Side-chain swaps in a minibinder against a Bradyrhizobium cupin protein

The target is a cupin domain-containing protein from Bradyrhizobium, possibly just one domain of it. Its site spans an N-terminal helix and strand, a second helix, and neighbouring strands and loops, mixing hydrophobic and charged side chains.

Target sequence: MQQTSAADRLRRLSWNTADIRPDRQFAYYREAICQAFMNLTPEPTAAPGFLARVDTVGLGDGAVNRVNFPEHVVRRSAADIAASSRRCYYLNLKLAGRCRIQQAGREISLSSGQVGIFDSGERFALLHDRGPALQVASFWVPAEALDQRLPSPPDFAPARVSDDPFVGHLIAETAQVLNASALRASDAENARLFGVLLDLVALSLSRGSREG

Starting binder, 94 residues: SVVEVDEDSFYGIPAMKIMIELAENLEKFLKKQGKDGEKLFMEILDSLESGEGFRLFMKAFRKVAEKFKKEGKPVDLSNEEFQKEFIKQWKKEN

This is the structural model for those sequences.
């Protein structure tokens, strides 16, 4: 165990439904994702249990949430948004399975290794499928952190930024490295690499806006 | 510091930042009270290694923050009155 300060210990949180009675696992998960993310509304499933895990690691002004779960749908409703005064972007690296991201009348799909971005300020739906053991690394990005890097107001969400022919591979690899090393890297290294990831994402979004 | 509390303050990274700052202030406050205060701080810190402990911490924070807002008092994480009320509420939740 590496101990530095109370603050460093507190930058890491974990929730695991495996320790909960099956009939209470979904409700525990719902609370966990709201605690780890923002107000979100996962849809109940027909399954008798819900095996899921959420691990949060702080990355400077942002974070990465690693989530393992079965197939399900997560929504951010108008009520969820109305209760919020802050806005972020979610930058999701899909690690296993598939997620269809629906927002602003558009849909993108993420398979393993792909990276997509969407906006907490608008309603969305995340449809997780293609396997019983799904995994995502979700980067929480303060809206101003990304907006400061863009030449004009954003109108890009949702977007599969790993598809960008210029920097898409760099985005995917940087997200992979950051997710893999977050627990072992220093706070300063994590914050710096997170900044690099945001620069690459902004570069991708600037090119897409110009071409679109 | 004084925080502007809204629904987002109780979830995600905003909540984590509040928890860290409040915990740092509680450390200073409780350690001044000697061995019993230090023991209590360690109990709070140990509880926060789990998501359930984080949930209960933020539940206590919400209740005290809402009380202070109703009374027209700022939600100031460095204020000892706030810290005392938080500790009282945290014990009720735990």
């Amino acid at each position: 165990m590496q101990q530095t300060s109370a603050a460093d210990r507190l930058r890491r949180l974990s929730w695991n439904t495996a320790d909960i009675r099956p009939d209470r696992q979904f409700a525990y998960y719902r609370e966990a994702i709201c605690q780890a993310f923002m107000n979100l509304t996962p849809e109940p499933t027909a399954a008798p249990g819900f095996l899921a895990r959420v691990d949060t690691v702080g990355l400077g002004d942002g974070a990465v949430n690693r989530v393992n779960f079965p197939e399900h749908v997560v929504r951010r409703s108008a009520a969820d948004i109305a209760a919020s005064s802050r806005r972020c972007y979610y930058l999701n690296l899909k690690l296993a399975g598939r997620c269809r991201i629906q927002q602003a009348g558009r849909e993108i799909s993420l398979s393993s290794g792909q990276v997509g971005i969407f906006d907490s300020g608008e309603r969305f739906a995340l449809l997780h499928d293609r396997g019983p053991a799904l995994q995502v690394a979700s980067f929480w990005v303060p809206a101003e952190a990304l907006d400061q890097r863009l030449p004009s107001p954003p109108d890009f969400a949702p977007a599969r930024v790993s598809d960008d022919p210029f920097v898409g591979h760099l985005i995917a690899e940087t997200a992979q490295v950051l997710n893999a090393s977050a627990l072992r890297a220093s706070d300063a290294e994590n914050a710096r690499l997170f900044g690099v990831l945001l620069d690459l994402v902004a570069l991708s979004l600037s090119r897409g806006s110009r071409e679109g | 510091s004084v925080v502007e509390v809204d629904e987002d303050s109780f979830y995600g990274i905003p909540a984590m930042k509040i928890m860290i700052e409040l915990a740092e202030n509680l450390e200073k406050f409780l350690k001044k009270q000697g061995k019993d205060g230090e023991k209590l701080f360690m109990e709070i810190l140990d509880s926060l290694e789990s998501g359930e402990g984080f949930r209960l911490f933020m539940k206590a924070f919400r209740k005290v923050a809402e009380k202070f807002k109703k009374e027209g008092k700022p939600v100031d994480l460095s204020n000892e009155e706030f810290q005392k009320e938080f500790i009282k509420q945290w014990k009720k939740e735990n």

Nothing here has been tested experimentally; all structures and effects on binding are computed. Swaps are always in the binder, and each variant is built on the current lead, initially the starting design.

The first variant combines Ile13→Gln, Lys17→Gly and Phe54→Arg. In helix 1, Ile13 rests on target Gly62, Ala63 and Trp140, and Lys17 pairs with target Asp61; in helix 3, Phe54 covers target Leu13, Trp15 and Gln35. As a result of the swaps, predicted affinity decreases. No reliable pose emerges, though losing hydrophobic packing and a salt bridge together is a plausible cause.

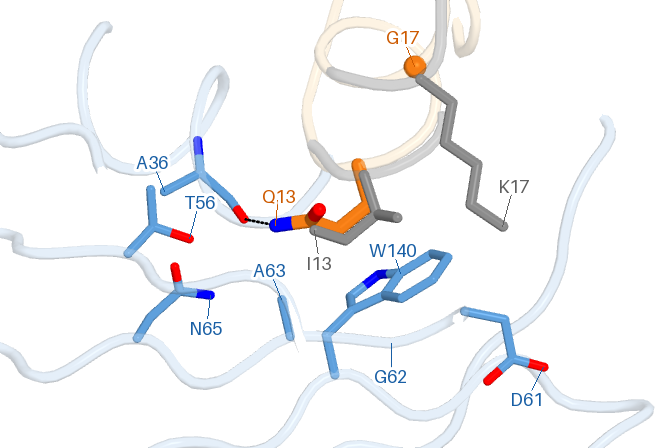
Ile13→Gln and Lys17→Gly near target Asp61, Gly62, Ala63 and Trp140, with old side chains gray, new ones orange and target residues blue. These views use one predicted model apiece and draw its polar contacts as dashes; the text counts only contacts that most of the models share.

Phe54→Arg now comes with Tyr11→Lys and Glu49→Asp. Loop residue Tyr11 touches target Cys34 and Asn39, while Glu49 in helix 2 pairs with target Arg9. This mutant is predicted to bind more avidly and becomes the current lead. Lys11 meets target Asn39, Ala83 and Ser84, and Asp49 keeps the salt bridge. Arg54 lies on target Leu13 and Trp15 and hydrogen-bonds to the target's Ser14 backbone, which binder Gly51 releases. Arginine's long stem and polar tip may suit this strand, but its contribution is not isolated.

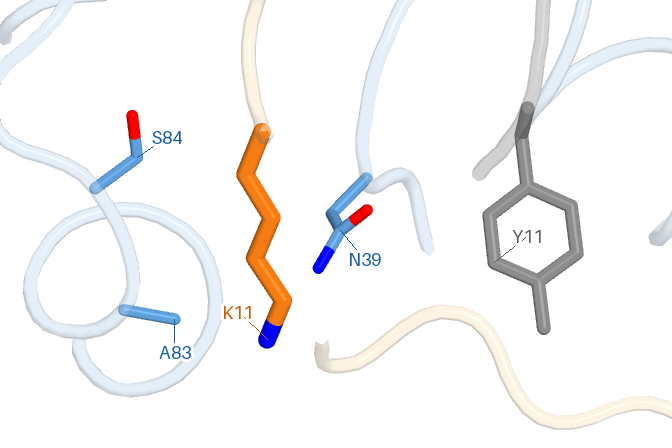
Tyr11→Lys beside target Asn39, Ala83 and Ser84, with the old binder overlaid on the new pose.

The next swaps are Val5→Ser, Pro14→Met and Arg54→Val. Val5 has no lasting contact, Pro14 sits on target Trp140, and Arg54 holds the Leu13–Trp15 strand. Predicted association is strongly disfavored relative to the lead. The pose is uncertain, but valine cannot make arginine's side-chain hydrogen bond, and methionine lacks proline's rigidity.

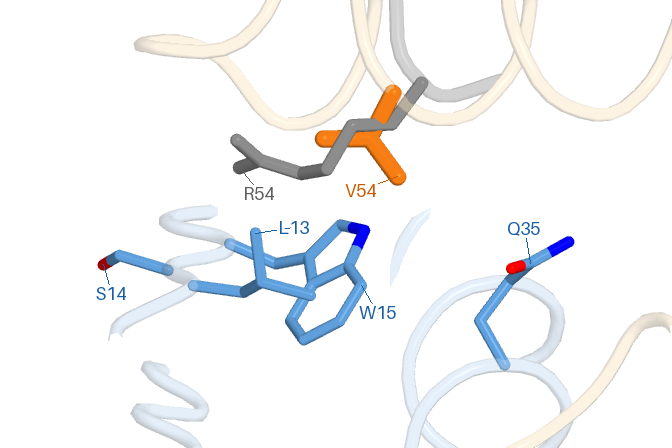
Arg54→Val beside target Leu13, Ser14, Trp15 and Gln35.

Gly12→Tyr is paired with Gln89→Glu. Gly12, just before helix 1, only grazes target Met38, Ser84, Arg86 and Trp140; Gln89 in helix 4 makes no steady contact. The pair appears beneficial to predicted binding and is carried forward. Tyr12 packs against target Met38, Arg76, Ser84, Arg86 and Arg87, hydrogen-bonding to Arg76 and, through its backbone, to Trp140. Glu89 stays off the interface, so filling this space with a ring is the likelier explanation.

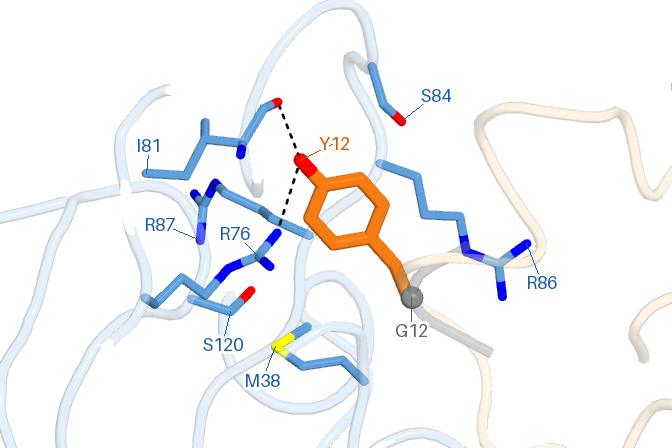
Gly12→Tyr among target Met38, Arg76, Ser84, Arg86 and Arg87.

Next come Ile13→Pro and Ala60→Val. In the current lead, Ile13 leans on target Arg86, and Ala60 has no regular partner. With these swaps, predicted affinity falls sharply. Pro13 moves onto target Ala63 and Trp140, while Val60 remains unengaged. The binder shifts, separating its Tyr12 from target Ser84 and its Ala15 from target Gln35. Proline may restrict the backbone in a way that suits the neighbouring tyrosine poorly.

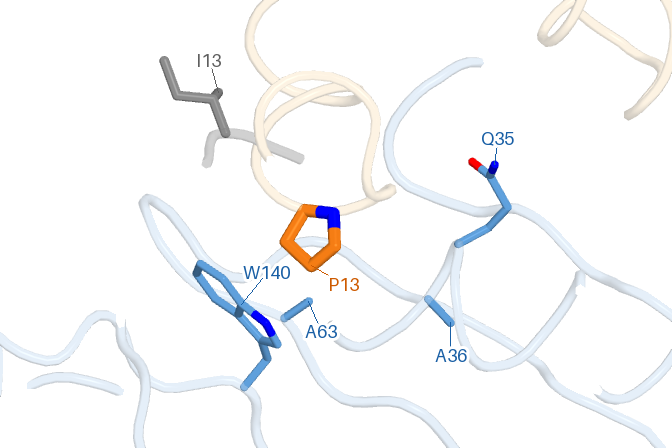
Ile13→Pro near target Gln35, Ala63 and Trp140, with the old binder overlaid on the new pose.

Ile13→Pro is then joined by Tyr12→Gly and Met16→Gln. Tyr12 fills the space by target Met38 and Arg76, and Met16 spans target Leu10, Arg11, Leu13 and Thr56 to Gly58. This mutant should bind about as well as the lead, by prediction, and is not kept. In a shifted pose, Gly12 makes a backbone hydrogen bond with target Gln35, and Pro13 covers target Gly62 and Trp140. Gln16 trades much of methionine's packing for hydrogen bonds to the backbone of target Leu10 and Arg11. Gains and losses may cancel.

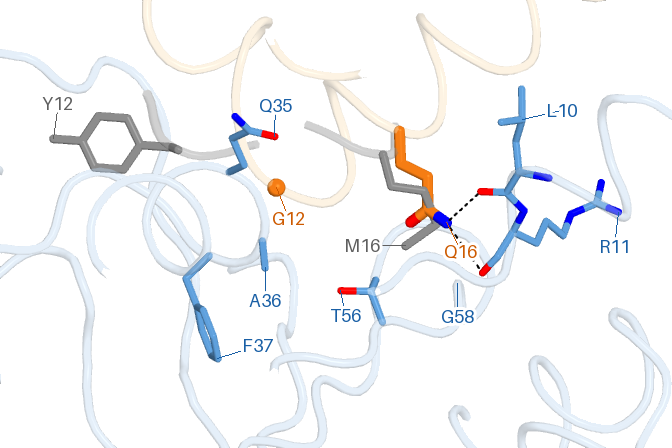
Met16→Gln and Tyr12→Gly with target Leu10, Arg11, Gln35 and Thr56.

Another variant takes Ile13→Pro with Trp90→Tyr. Ile13 again starts on target Arg86, and Trp90 in helix 4 has no steady target contact. Computed association is heavily disfavored. Pro13 lands on target Ala63 and Trp140, and the same Tyr12 and Ala15 contacts disappear. Seeing this with a different off-interface swap strengthens the inference that Pro13 and Tyr12 are a poor match.

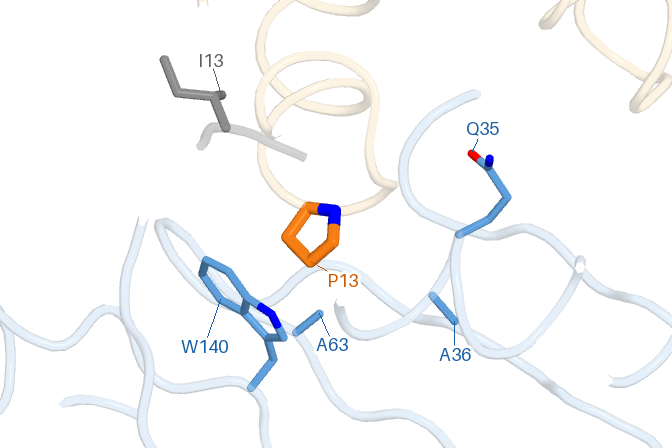
Ile13→Pro by target Gln35, Ala36, Ala63 and Trp140, with the old binder overlaid on the new pose.

Lys11→Tyr, Ile13→Gln and Leu48→Met replace residues touching target Asn39, Arg86 and Leu10, respectively. The set appears highly detrimental to predicted binding. Tyr11 finds no stable partner, while Met48 stays on target Leu10. Gln13 hydrogen-bonds to the target's Ala36 backbone and meets Ala63 and Trp140, but the binder moves and its Pro14 leaves that tryptophan. Disturbing the start of helix 1 may outweigh the new bond.

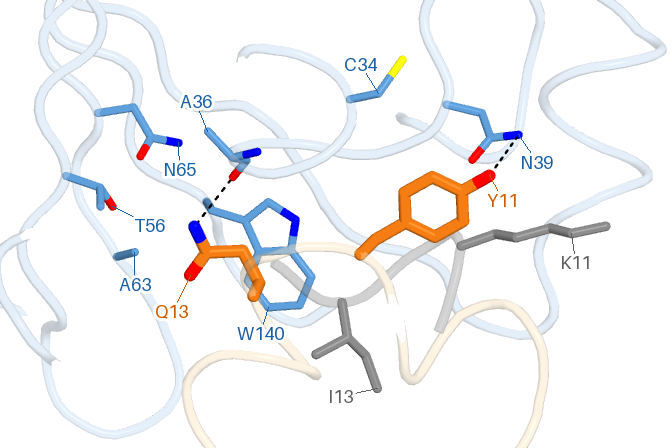
Ile13→Gln and Lys11→Tyr with target Ala36, Asn39, Ala63 and Trp140.

Asp8→Asn and Asp46→Glu alter a loop residue on target Ser84 and a helix 2 residue salt-bridged to target Arg9. As a result, modelled affinity decreases. Asn8 moves to target Ser85, Glu46 hardly reaches Arg9, and binder Met16 loses target Gly58. The charge at 46 is unchanged, suggesting that side-chain length matters for this salt bridge.

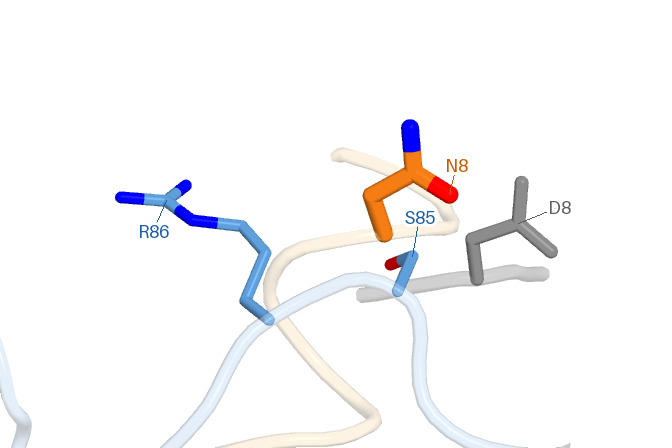
Asp8→Asn near target Ser85 and Arg86, with the old binder overlaid on the new pose.

Tyr12→Glu and Asp49→Met replace the ring beside target Met38 and the other acid on target Arg9. The mutant is expected to bind far less avidly than the lead. Glu12 forms a salt bridge with target Arg76 but packs less broadly, while Met49 rests on target Arg9 and Leu10 with no charge to offer. The new ion pair apparently cannot repay these losses.

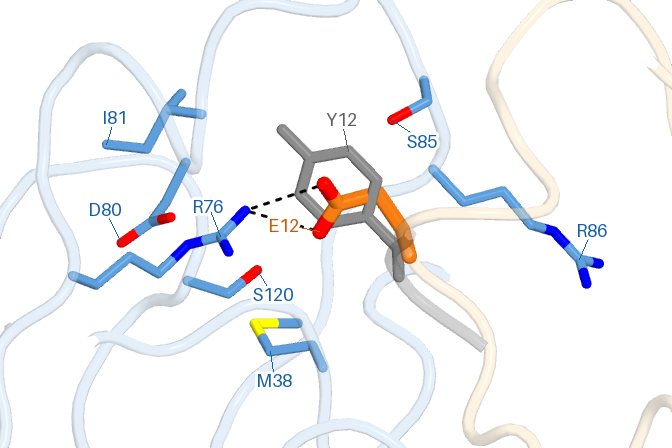
Tyr12→Glu with target Met38, Arg76 and Arg86.

Asp46→Ala, Arg54→Asn and Arg62→Gln change a partner of target Arg9, the residue on the Leu13–Trp15 strand, and one that just brushes target Glu31. Association is predicted to be strongly disfavored. No dependable pose is found; removing a salt bridge while shortening residue 54 could loosen two neighbouring contacts at once.

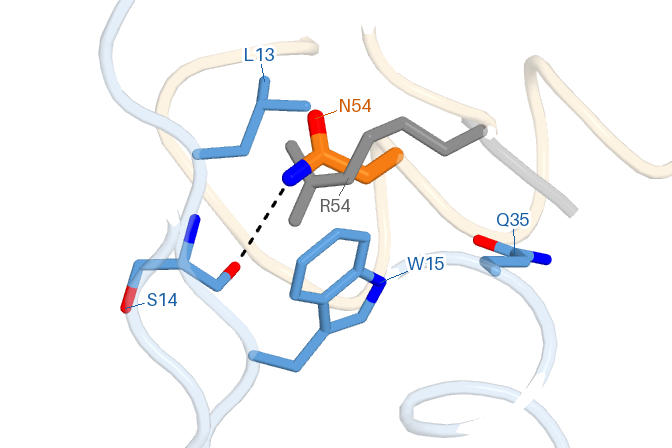
Arg54→Asn near target Leu13, Ser14, Trp15 and Gln35.

Leu48→Ile accompanies Arg62→Met. Leu48 packs against target Leu10, while Arg62 is only marginally in touch with target Glu31. The pair appears severely detrimental to computed binding, and the pose is unresolved. Isoleucine's branching near the backbone might fit poorly, but the contacts do not explain so large a drop.

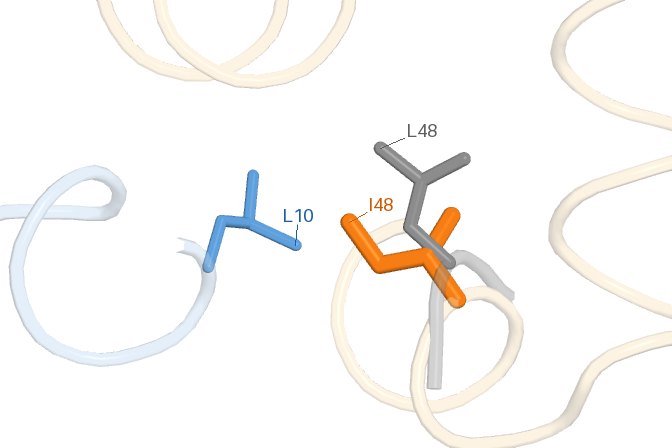
Leu48→Ile beside target Leu10.

Asp46→Gln, Arg55→Asn and Met58→Thr affect the salt bridge to target Arg9, a helix 3 contact with target Glu31, and a faint one with target Gln35. With these swaps, predicted affinity declines. Asn55 hydrogen-bonds to target Trp15 and Gln35, Thr58 meets Gln35, and binder Arg62 pairs with Glu31. However, Gln46 all but leaves Arg9, and the shifted pose costs Tyr12 and Met16 some packing, which probably outweighs the additions.

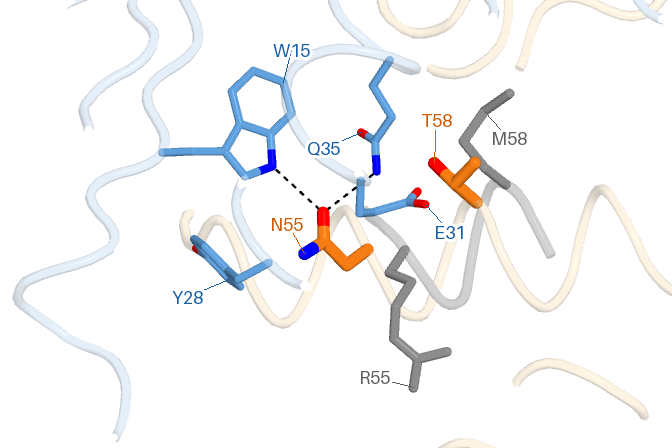
Arg55→Asn and Met58→Thr with target Trp15, Tyr28, Glu31 and Gln35.

Ala15→Gly, Lys17→Glu and Arg55→Lys follow. Ala15 packs and makes a backbone hydrogen bond with target Gln35, and Arg55 touches target Glu31. Lys17 bonds to the backbone of target Gly60 and Gly62 and lies against Trp140. This mutant should bind much less avidly, according to the prediction. No pose can be trusted, but glycine may weaken helix 1, and glutamate could be repelled by target Asp61.

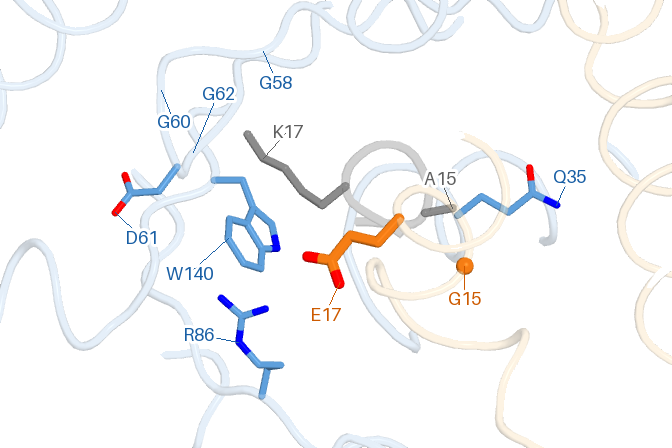
Lys17→Glu and Ala15→Gly near target Gln35, Gly60, Asp61, Gly62 and Trp140.

Asp8→Tyr is combined with Tyr12→Gly and Ile13→Pro. Asp8 touches target Ser84, Tyr12 sits by target Met38 and Arg76, and Ile13 rests on target Arg86. Predicted association is favored over the lead, and the swaps are kept. The binder shifts: Tyr8 packs on target Ala83, Gly12 bonds to the target's Gln35 backbone, Pro13 covers target Gly62 and Trp140, and Pro14 gains target Arg86. Glycine's flexibility probably accommodates the proline. Relative to the earlier Gly12–Pro13 variant, this one adds Tyr8 and retains Met16, and either could explain the difference.

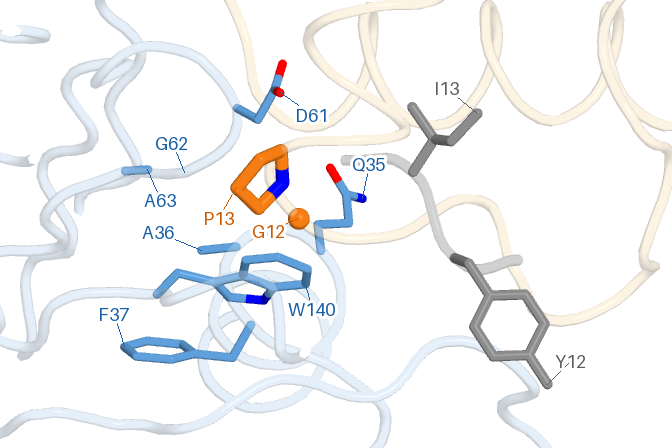
Tyr12→Gly and Ile13→Pro with target Gln35, Gly62 and Trp140, the old binder overlaid on the new pose.

This variant is the best overall, with a confidently modelled interface and far better predicted binding than the start. It carries Asp8→Tyr, Tyr11→Lys, Ile13→Pro, Glu49→Asp, Phe54→Arg and Gln89→Glu, with position 12 back to glycine.

Final binder: SVVEVDEYSFKGPPAMKIMIELAENLEKFLKKQGKDGEKLFMEILDSLDSGEGRRLFMKAFRKVAEKFKKEGKPVDLSNEEFQKEFIKEWKKEN

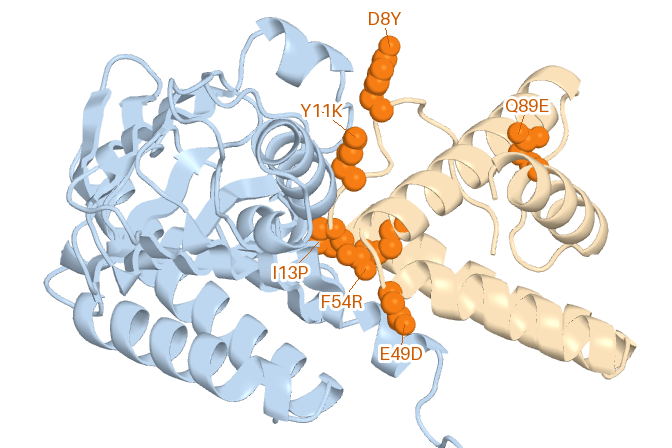
The whole final complex, with the target pale blue, the binder pale orange and side chains that differ from the start as orange spheres.

The predictions favor short acids at binder positions 46 and 49 facing target Arg9, and hydrophobic Met16, Ile20, Leu45 and Leu48 over the target's Leu10–Leu13 patch. They favor a long arginine at 54 along the target's Leu13–Trp15 strand, Arg55 beside target Glu31, and a positive Lys17 near target Asp61. Target Trp140 is best covered by binder Pro13 and Pro14, preceded by Gly12 bonding to target Gln35, with Tyr8 on target Ala83.

Designs fare worse in prediction when they place Pro13 after Tyr12, put glutamine at 13, shorten residue 54 to valine or asparagine, or give up Lys17 or either salt bridge to target Arg9. Every variant changes several residues, so these preferences are inferred from combinations and depend on their neighbours.